Biochemist: Which surface of the target does the binder cover?

Structural biologist: The target is a bacterial HEAT repeat domain-containing protein. The 73-residue minibinder lies across several of its helices and adjoining loops, a surface mixing aromatic and charged side chains.

Biochemist: Here is the target sequence: MPSTDPTLKQALLDCDPTSAADLSDVYKQFSGNKHFTHQLVTWLADKSLQRGASWLLKKHLEADTSIPLREVNRLYDVLPQLEHWETKLHVLQCLPMLSISSEQKKTVEAFLRTCLVAPNKFVRAWAYSGFYTLATQHAEYQKTVEQYLEMALRDEAPSVKARIRQILKTAKPFEKQ

And the starting binder: GMITVKVNLGRFKSKKEQESFREYFLDFYESLKENYPEAKLTGSFDEKGNLVYSLSFPDIFEDRFEEFLAEFQ

Predicted starting complex, target first:
């Protein structure tokens, strides 16, 4: 009988991207593979694969698995190619677990600014969290983030304001220079 | 697959708190429906007369729903 060993790419293409059960099965099968993280980051640039790839990447980071700095930098390089709102949401939720180098801070800022004006309330809510994360690592953003959060508590949708209240409950005060 | 969750507003003891939660919950549902047209929201009443929302959506979104509930308070 012919042997068919599914690749991670084929498993992801066959997966229902709205099924956590399907994606969990893919994760269990492939997360131990040597090139797993590299392939996921590569496929964030792919319109058909990015939804599932971003979910798998988030799950991997939540399992306390670090990823190499070169892969983090590659992730930031593909931010402009993220199209689906779920992909953007998953990546925004990854940011607190990642380092943002000085070389990449402007790239991350630009992505966050597009997410802050997205029509999708879930994306906007986590864009505020992303800006907070950026400001914890790069102090020049701290005054801007404080202003954004203050205005958003006045002007945003109720569900976005709730996310902002969570940021403020768990935030450390920014230190004055 | 699709999952169904229930939220019983009887968990809130004041009418003001129930009204505040309804505004918050319906705002969340609006976004959910826009992004998952198959999402469904129905209402019913329990034996004590409390409003119970029944919400259905794809299970990929379950973690975000849990975050939503925690974020209200």
């Amino acid at each position: 009988m012919p042997s068919t060993d599914p690749t991670l790419k084929q498993a992801l293409l066959d997966c229902d991207p709205t099924s956590a059960a399907d994606l969990s099965d893919v994760y269990k099968q492939f997360s131990g593979n040597k090139h797993f993280t590299h392939q996921l980051v590569t496929w964030l640039a792919d319109k058909s694969l990015q939804r599932g790839a971003s979910w798998l990447l988030k799950k991997h980071l939540e399992a306390d698995t670090s990823i190499p700095l070169r892969e983090v930098n590659r992730l930031y390089d593909v931010l402009p190619q993220l199209e689906h709102w779920e992909t953007k949401l998953h990546v925004l939720q990854c940011l607190p677990m990642l380092s943002i180098s000085s070389e990449q801070k402007k790239t991350v800022e630009a992505f966050l600014r597009t997410c802050l004006v997205a029509p999708n309330k879930f994306v906007r809510a986590w864009a505020y969290s992303g800006f907070y994360t950026l400001a914890t690592q790069h102090a020049e953003y701290q005054k801007t983030v404080e202003q954004y959060l203050e205005m958003a508590l006045r002007d945003e949708a109720p569900s976005v304001k709730a996310r902002i209240r969570q940021i403020l409950k768990t935030a450390k005060p920014f230190e004055k220079q | 697959g699709m999952i169904t969750v229930k939220v019983n507003l009887g968990r809130f003891k004041s009418k003001k708190e129930q009204e505040s939660f309804r505004e918050y919950f319906l705002d969340f549902y609006e976004s959910l429906k826009e992004n998952y047209p198959e999402a469904k929201l129905t209402g019913s009443f329990d034996e004590k007369g409390n409003l119970v929302y029944s919400l259905s959506f794809p299970d990929i979104f379950e973690d975000r729903f849990e975050e939503f509930l925690a974020e209200f308070q």

Structural biologist: The structures are computed, so every effect on binding is a prediction rather than a measurement.

Biochemist: True or false: the swap E71A would cost the binder some binding.

Structural biologist: False; a large gain is predicted, and this becomes the current lead. In the binder's second helix, E71 touches target A162 and Q166 and forms a salt bridge with R163. Alanine gives up that bridge, keeps the A162 contact and hydrogen-bonds to Q166 through its backbone. Binder E67 and F68 now reach target W126 and A162, respectively, so a smaller residue may let the helix settle better.

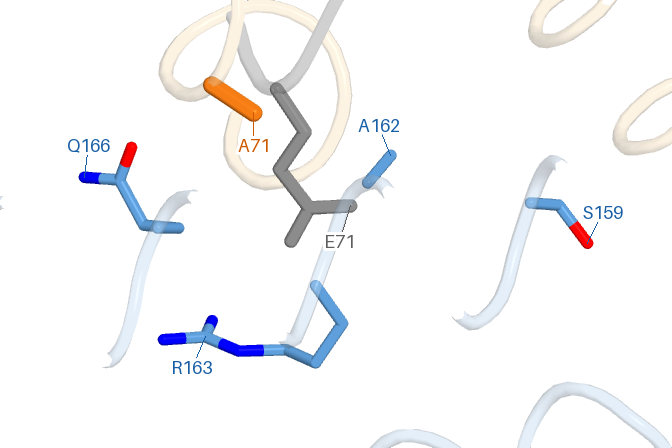
E71A beside target A162, R163 and Q166, with the old side chain gray, the new one orange and target residues blue. Each close-up shows one of several predicted models, with close polar atoms joined by dashes; the text goes by what most predictions agree on, which may be fewer bonds.

Biochemist: Would F68E be expected to bind less well than the current lead?

Structural biologist: Yes, much weaker binding is predicted. This second-helix position trades contact with target A162 for a salt bridge to R163, while binder Y24 loses target P158 and R165. The charge pair apparently cannot replace nonpolar packing.

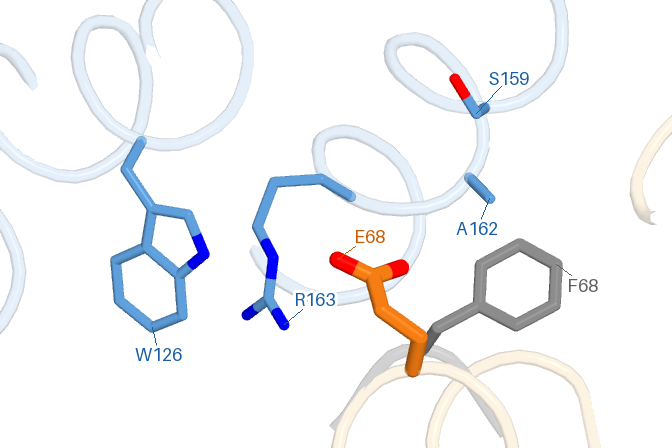
F68E near target W126, A162 and R163.

Biochemist: Claim: F28Y makes a better binder than the current lead. Agree or disagree?

Structural biologist: Disagree; it is predicted to bind far worse. Either ring reaches from the first helix to target F122, but binder Y24, R64 and E67 lose contacts with target R165, Q93 and W126, respectively. Accommodating the hydroxyl may disturb the wider fit.

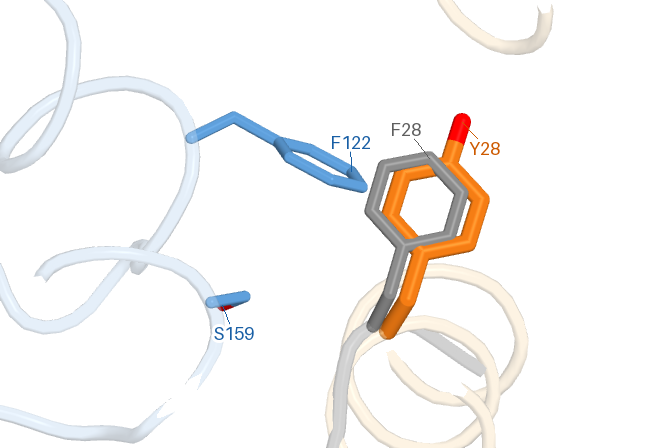
F28Y beside target F122 and S159.

Biochemist: What happens to binding when the binder carries both Y24D and R64L?

Structural biologist: Predicted binding improves, and both swaps join the current lead. In the first helix, D24 keeps tyrosine's contacts with target P158 and A162 and makes a salt bridge with R165. In the second, L64 gives up a hydrogen bond to target Q93 but removes a positive charge near K58 and nestles against L89, F122 and W126. Both changes look chemically suitable, but this round cannot separate their effects.

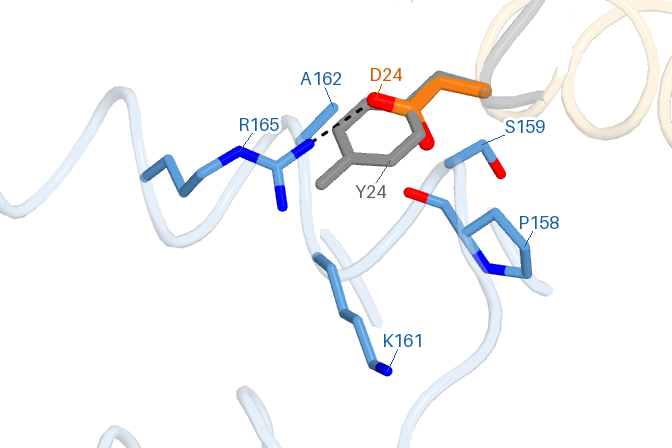
Y24D near target P158, A162 and R165.

Biochemist: Does F28L weaken or strengthen the association?

Structural biologist: It weakens it in the prediction. Leucine still meets target F122, but probably matches that aromatic surface less well than phenylalanine's broad ring.

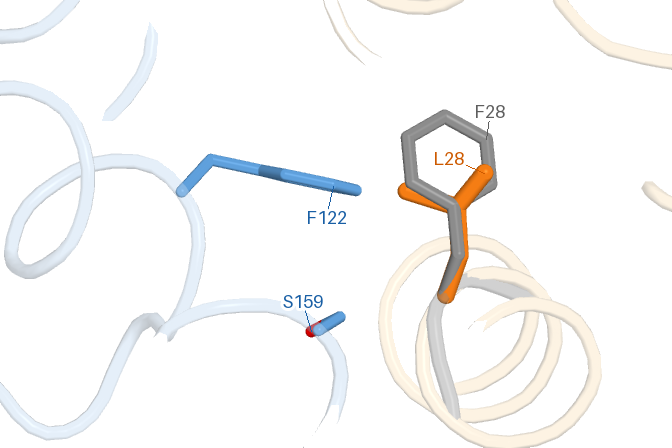
F28L beside target F122 and S159.

Biochemist: Would G1P tighten or loosen the grip on the target?

Structural biologist: Neither is expected. Glycine at the binder's tip only grazes target T18 and S19, whereas proline rests against S19. Binder D59 and I60 also gain contacts nearby, without evident benefit, so G1 stays.

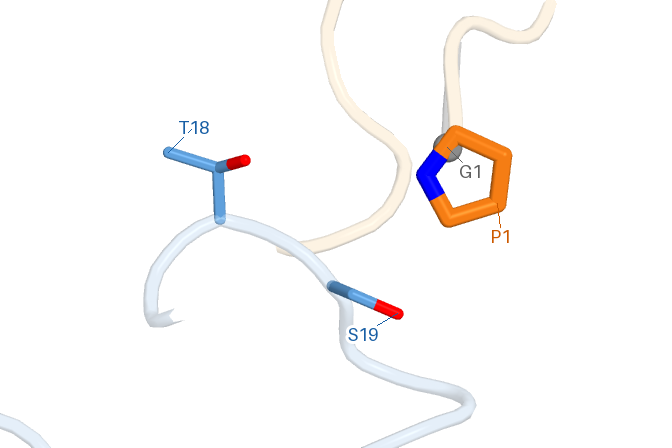
G1P beside target T18 and S19.

Biochemist: True or false: D63E would cost some binding.

Structural biologist: False; predicted binding is retained. Either acid on the second helix pairs with target K58 while lying near the like-charged E62. Extra length seems to leave that balance unchanged, and the current lead keeps D63.

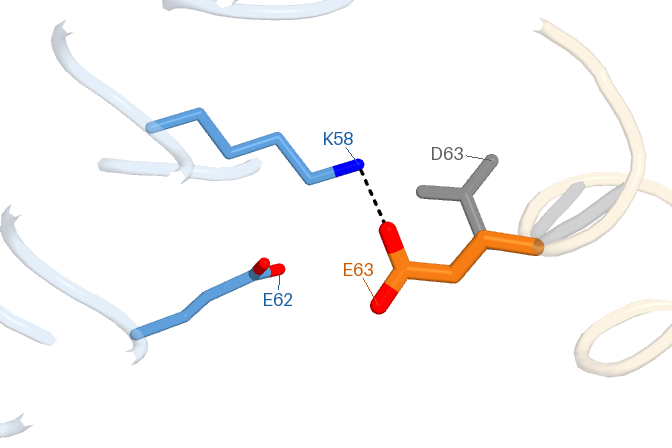
D63E near target K58 and E62.

Biochemist: Would D27T be expected to bind less well than the current lead?

Structural biologist: Yes, far weaker binding is expected. From the first helix, D27 forms a salt bridge with target K121, touches P158 and hydrogen-bonds to both the side chain and backbone of S159. Threonine merely touches K121. The salt bridges from binder D24 and E30 disappear too, suggesting that D27 positions this whole stretch.

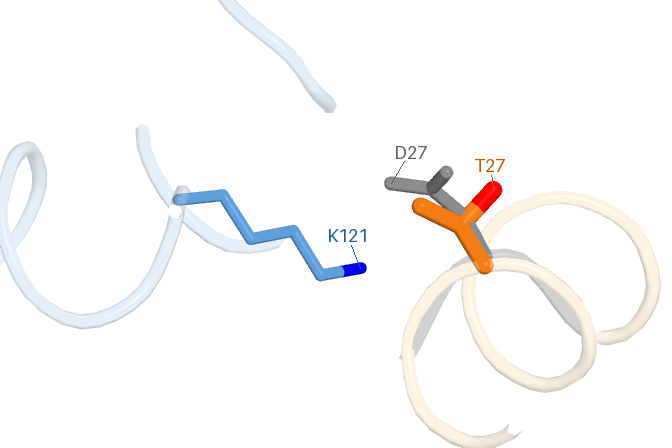
D27T near target K121, with the old binder laid onto the new pose.

Biochemist: Claim: F28I binds better than the current lead. Agree or disagree?

Structural biologist: Disagree; modelled binding is far worse. Isoleucine retains contact with target F122 and adds S159, while binder F72 loses target A162. Hydrophobicity alone seems insufficient, and the branched shape may fit poorly.

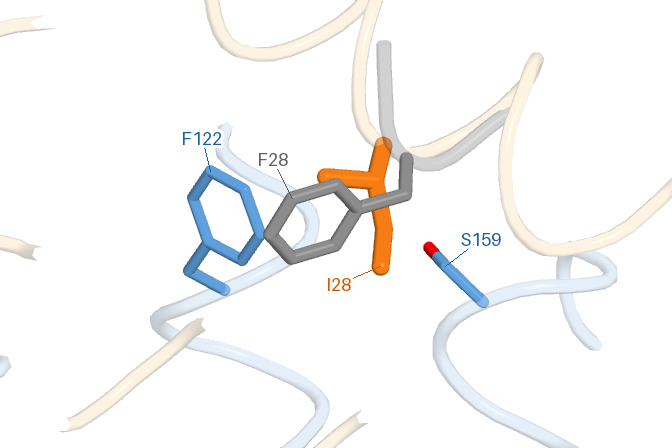
F28I beside target F122 and S159.

Biochemist: What happens to binding with F28E?

Structural biologist: It is predicted to deteriorate sharply. Glutamate still touches target F122 and gains a salt bridge to R163, but that probably cannot repay losing the ring and placing a charge against a nonpolar surface.

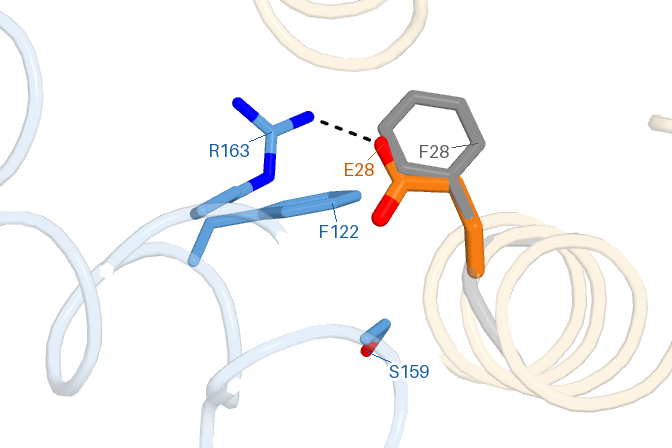
F28E near target F122, S159 and R163.

Biochemist: Does D27G weaken or strengthen the association?

Structural biologist: It greatly weakens the computed association. Glycine hardly reaches target K121 or S159, so aspartate's salt bridge and hydrogen bonds vanish. Binder E34 replaces E30 as a partner for target K121, apparently without compensating.

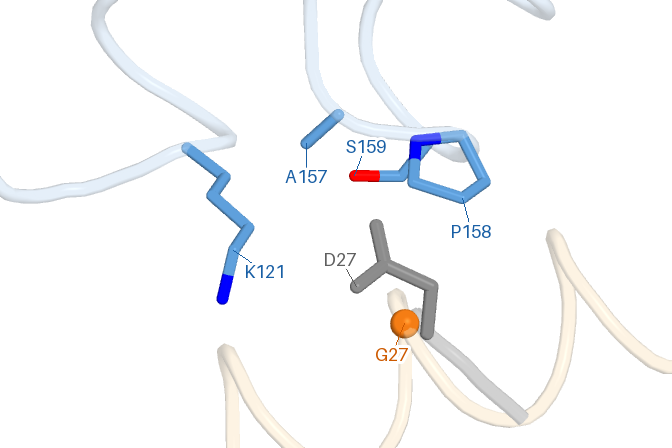
D27G near target K121, P158 and S159.

Biochemist: Would S31T tighten or loosen the grip?

Structural biologist: Tighten it, by prediction, and T31 joins the current lead. Both residues touch target F122 from the first helix, and threonine's extra methyl may fill that space better. Binder I60 also gains contacts with target P17, S19 and A20, so the benefit could partly arise there.

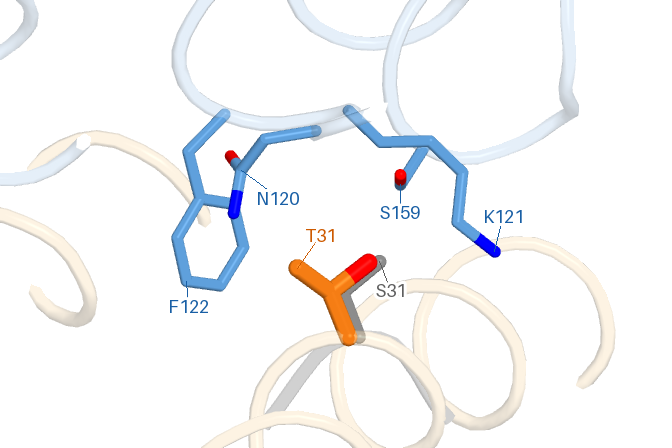
S31T near target N120, K121 and F122.

Biochemist: True or false: D27Y would cost some binding.

Structural biologist: True, a large loss is predicted. Tyrosine leans against target K121, but supplies neither aspartate's charge nor its hydrogen bonds to S159. Binder E30 loses its salt bridge as well.

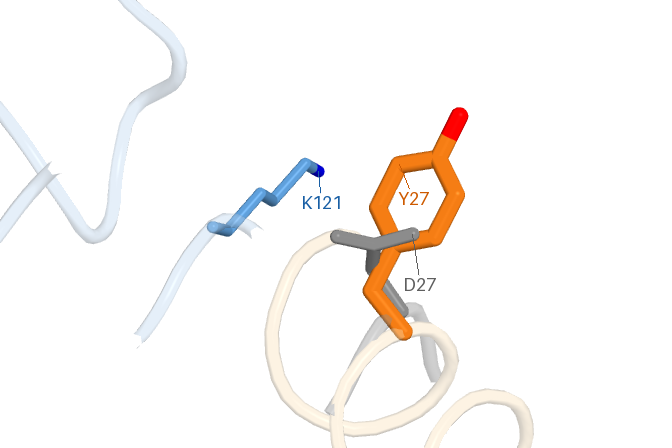
D27Y near target K121, with the old binder laid onto the new pose.

Biochemist: Would F72H be expected to bind less well than the current lead?

Structural biologist: No, comparable binding is predicted. Near the end of the second helix, F72 rests against target A162, while histidine only brushes A162 and R165. That packing seems to contribute little, though F72 stays.

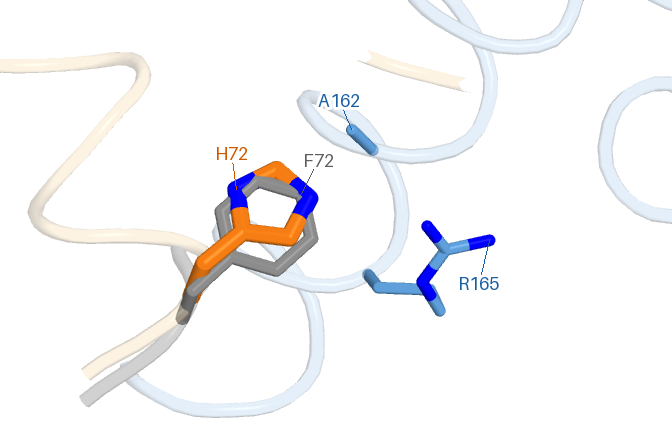
F72H beside target A162 and R165.

Biochemist: Claim: D63E, now alongside binder T31, improves on the current lead. Agree or disagree?

Structural biologist: Disagree; predicted binding is about equal. Here D63 pairs with target K59; glutamate loses that bridge and remains near target E62. The bridge appears dispensable, and the swap is not carried forward.

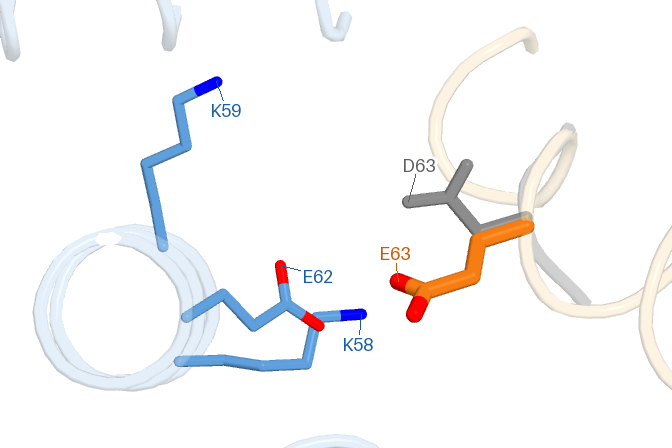
D63E near target K58, K59 and E62.

Biochemist: What happens to binding with L32Y?

Structural biologist: It is expected to deteriorate. Both side chains meet target F122 from the first helix. Binder I60 loses target P17, but other contacts appear, so the contacts offer no clear explanation.

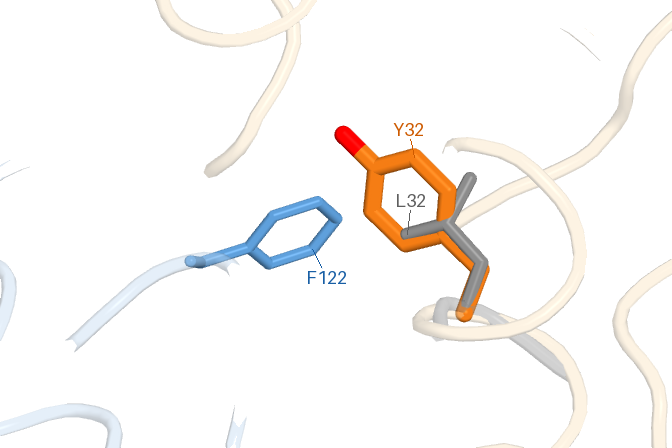
L32Y beside target F122.

Biochemist: Does E30Q weaken or strengthen the association?

Structural biologist: Neither, in the prediction. This first-helix position exchanges a salt bridge with target K121 for a hydrogen bond. A neutral partner may suffice while binder D27 supplies the charge. The current lead keeps E30.

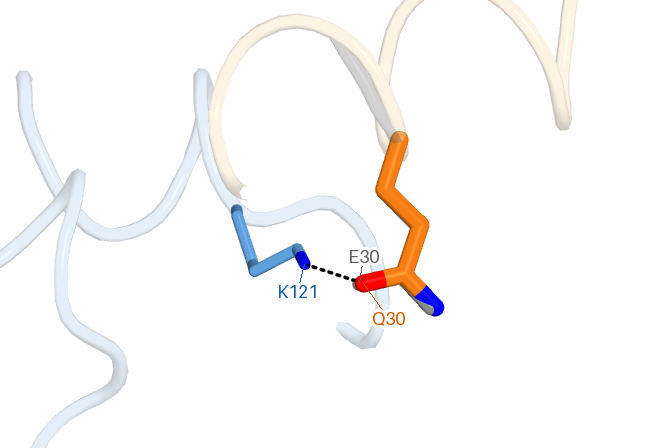
E30Q beside target K121.

Biochemist: Would D27E together with A71E tighten or loosen the grip?

Structural biologist: Loosen it considerably, as modelled. Binder E27 keeps the hydrogen bonds to target S159 but loses the K121 salt bridge. Binder position 71 shifts from target Q166 to A162, and binder D24 loses its bridge to target R165. Restoring E71 reverses an earlier gain, so the loss cannot be assigned to D27E alone.

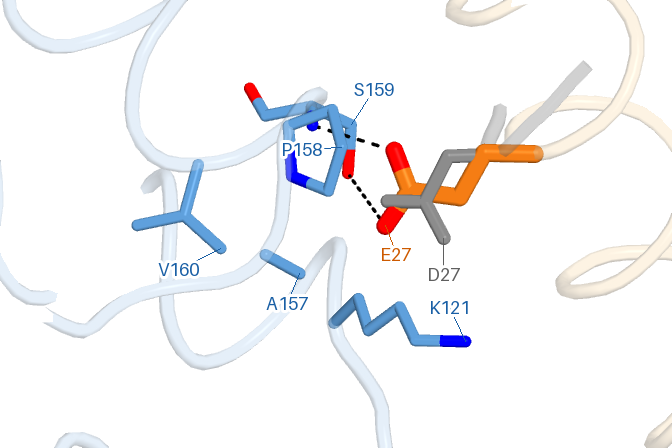
D27E near target K121, P158 and S159.

Biochemist: Which design comes out best overall?

Structural biologist: The one carrying Y24D, S31T, R64L and E71A. It is predicted to bind far better than the start, with a confidently modelled interface.

Its sequence is: GMITVKVNLGRFKSKKEQESFREDFLDFYETLKENYPEAKLTGSFDEKGNLVYSLSFPDIFEDLFEEFLAAFQ

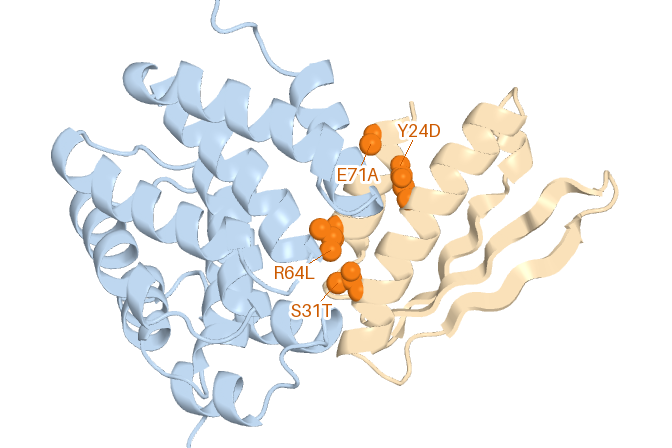
The final complex, with the target pale blue, the binder pale orange and the Y24D, S31T, R64L and E71A side chains as orange spheres.

Biochemist: What does this target want from a binder?

Structural biologist: The predictions favor aspartate at binder position 27, linking target K121 and S159, and phenylalanine at binder position 28, against target F122. Around that same target ring, they prefer threonine to serine at binder position 31 and leucine to tyrosine at 32. They also favor binder D24 and L64, tested only together, which put an acid by target R165 and a nonpolar side chain by F122 and W126. Along the binder's second helix, phenylalanine at 68 and a small alanine at 71 both fare better than glutamate.

Binder N35, Y36 and F61 cover target W85, and binder I60 meets target W55, though no round tests their importance. Binder positions 1, 30, 63 and 72 tolerate the swaps tried.

The predictions argue against removing the binder's acid at 27, altering its ring at 28, or chasing target R163 with glutamate at binder positions 28, 68 or 71. Each can form that salt bridge, yet each gives much weaker predicted binding than the favored nonpolar residue.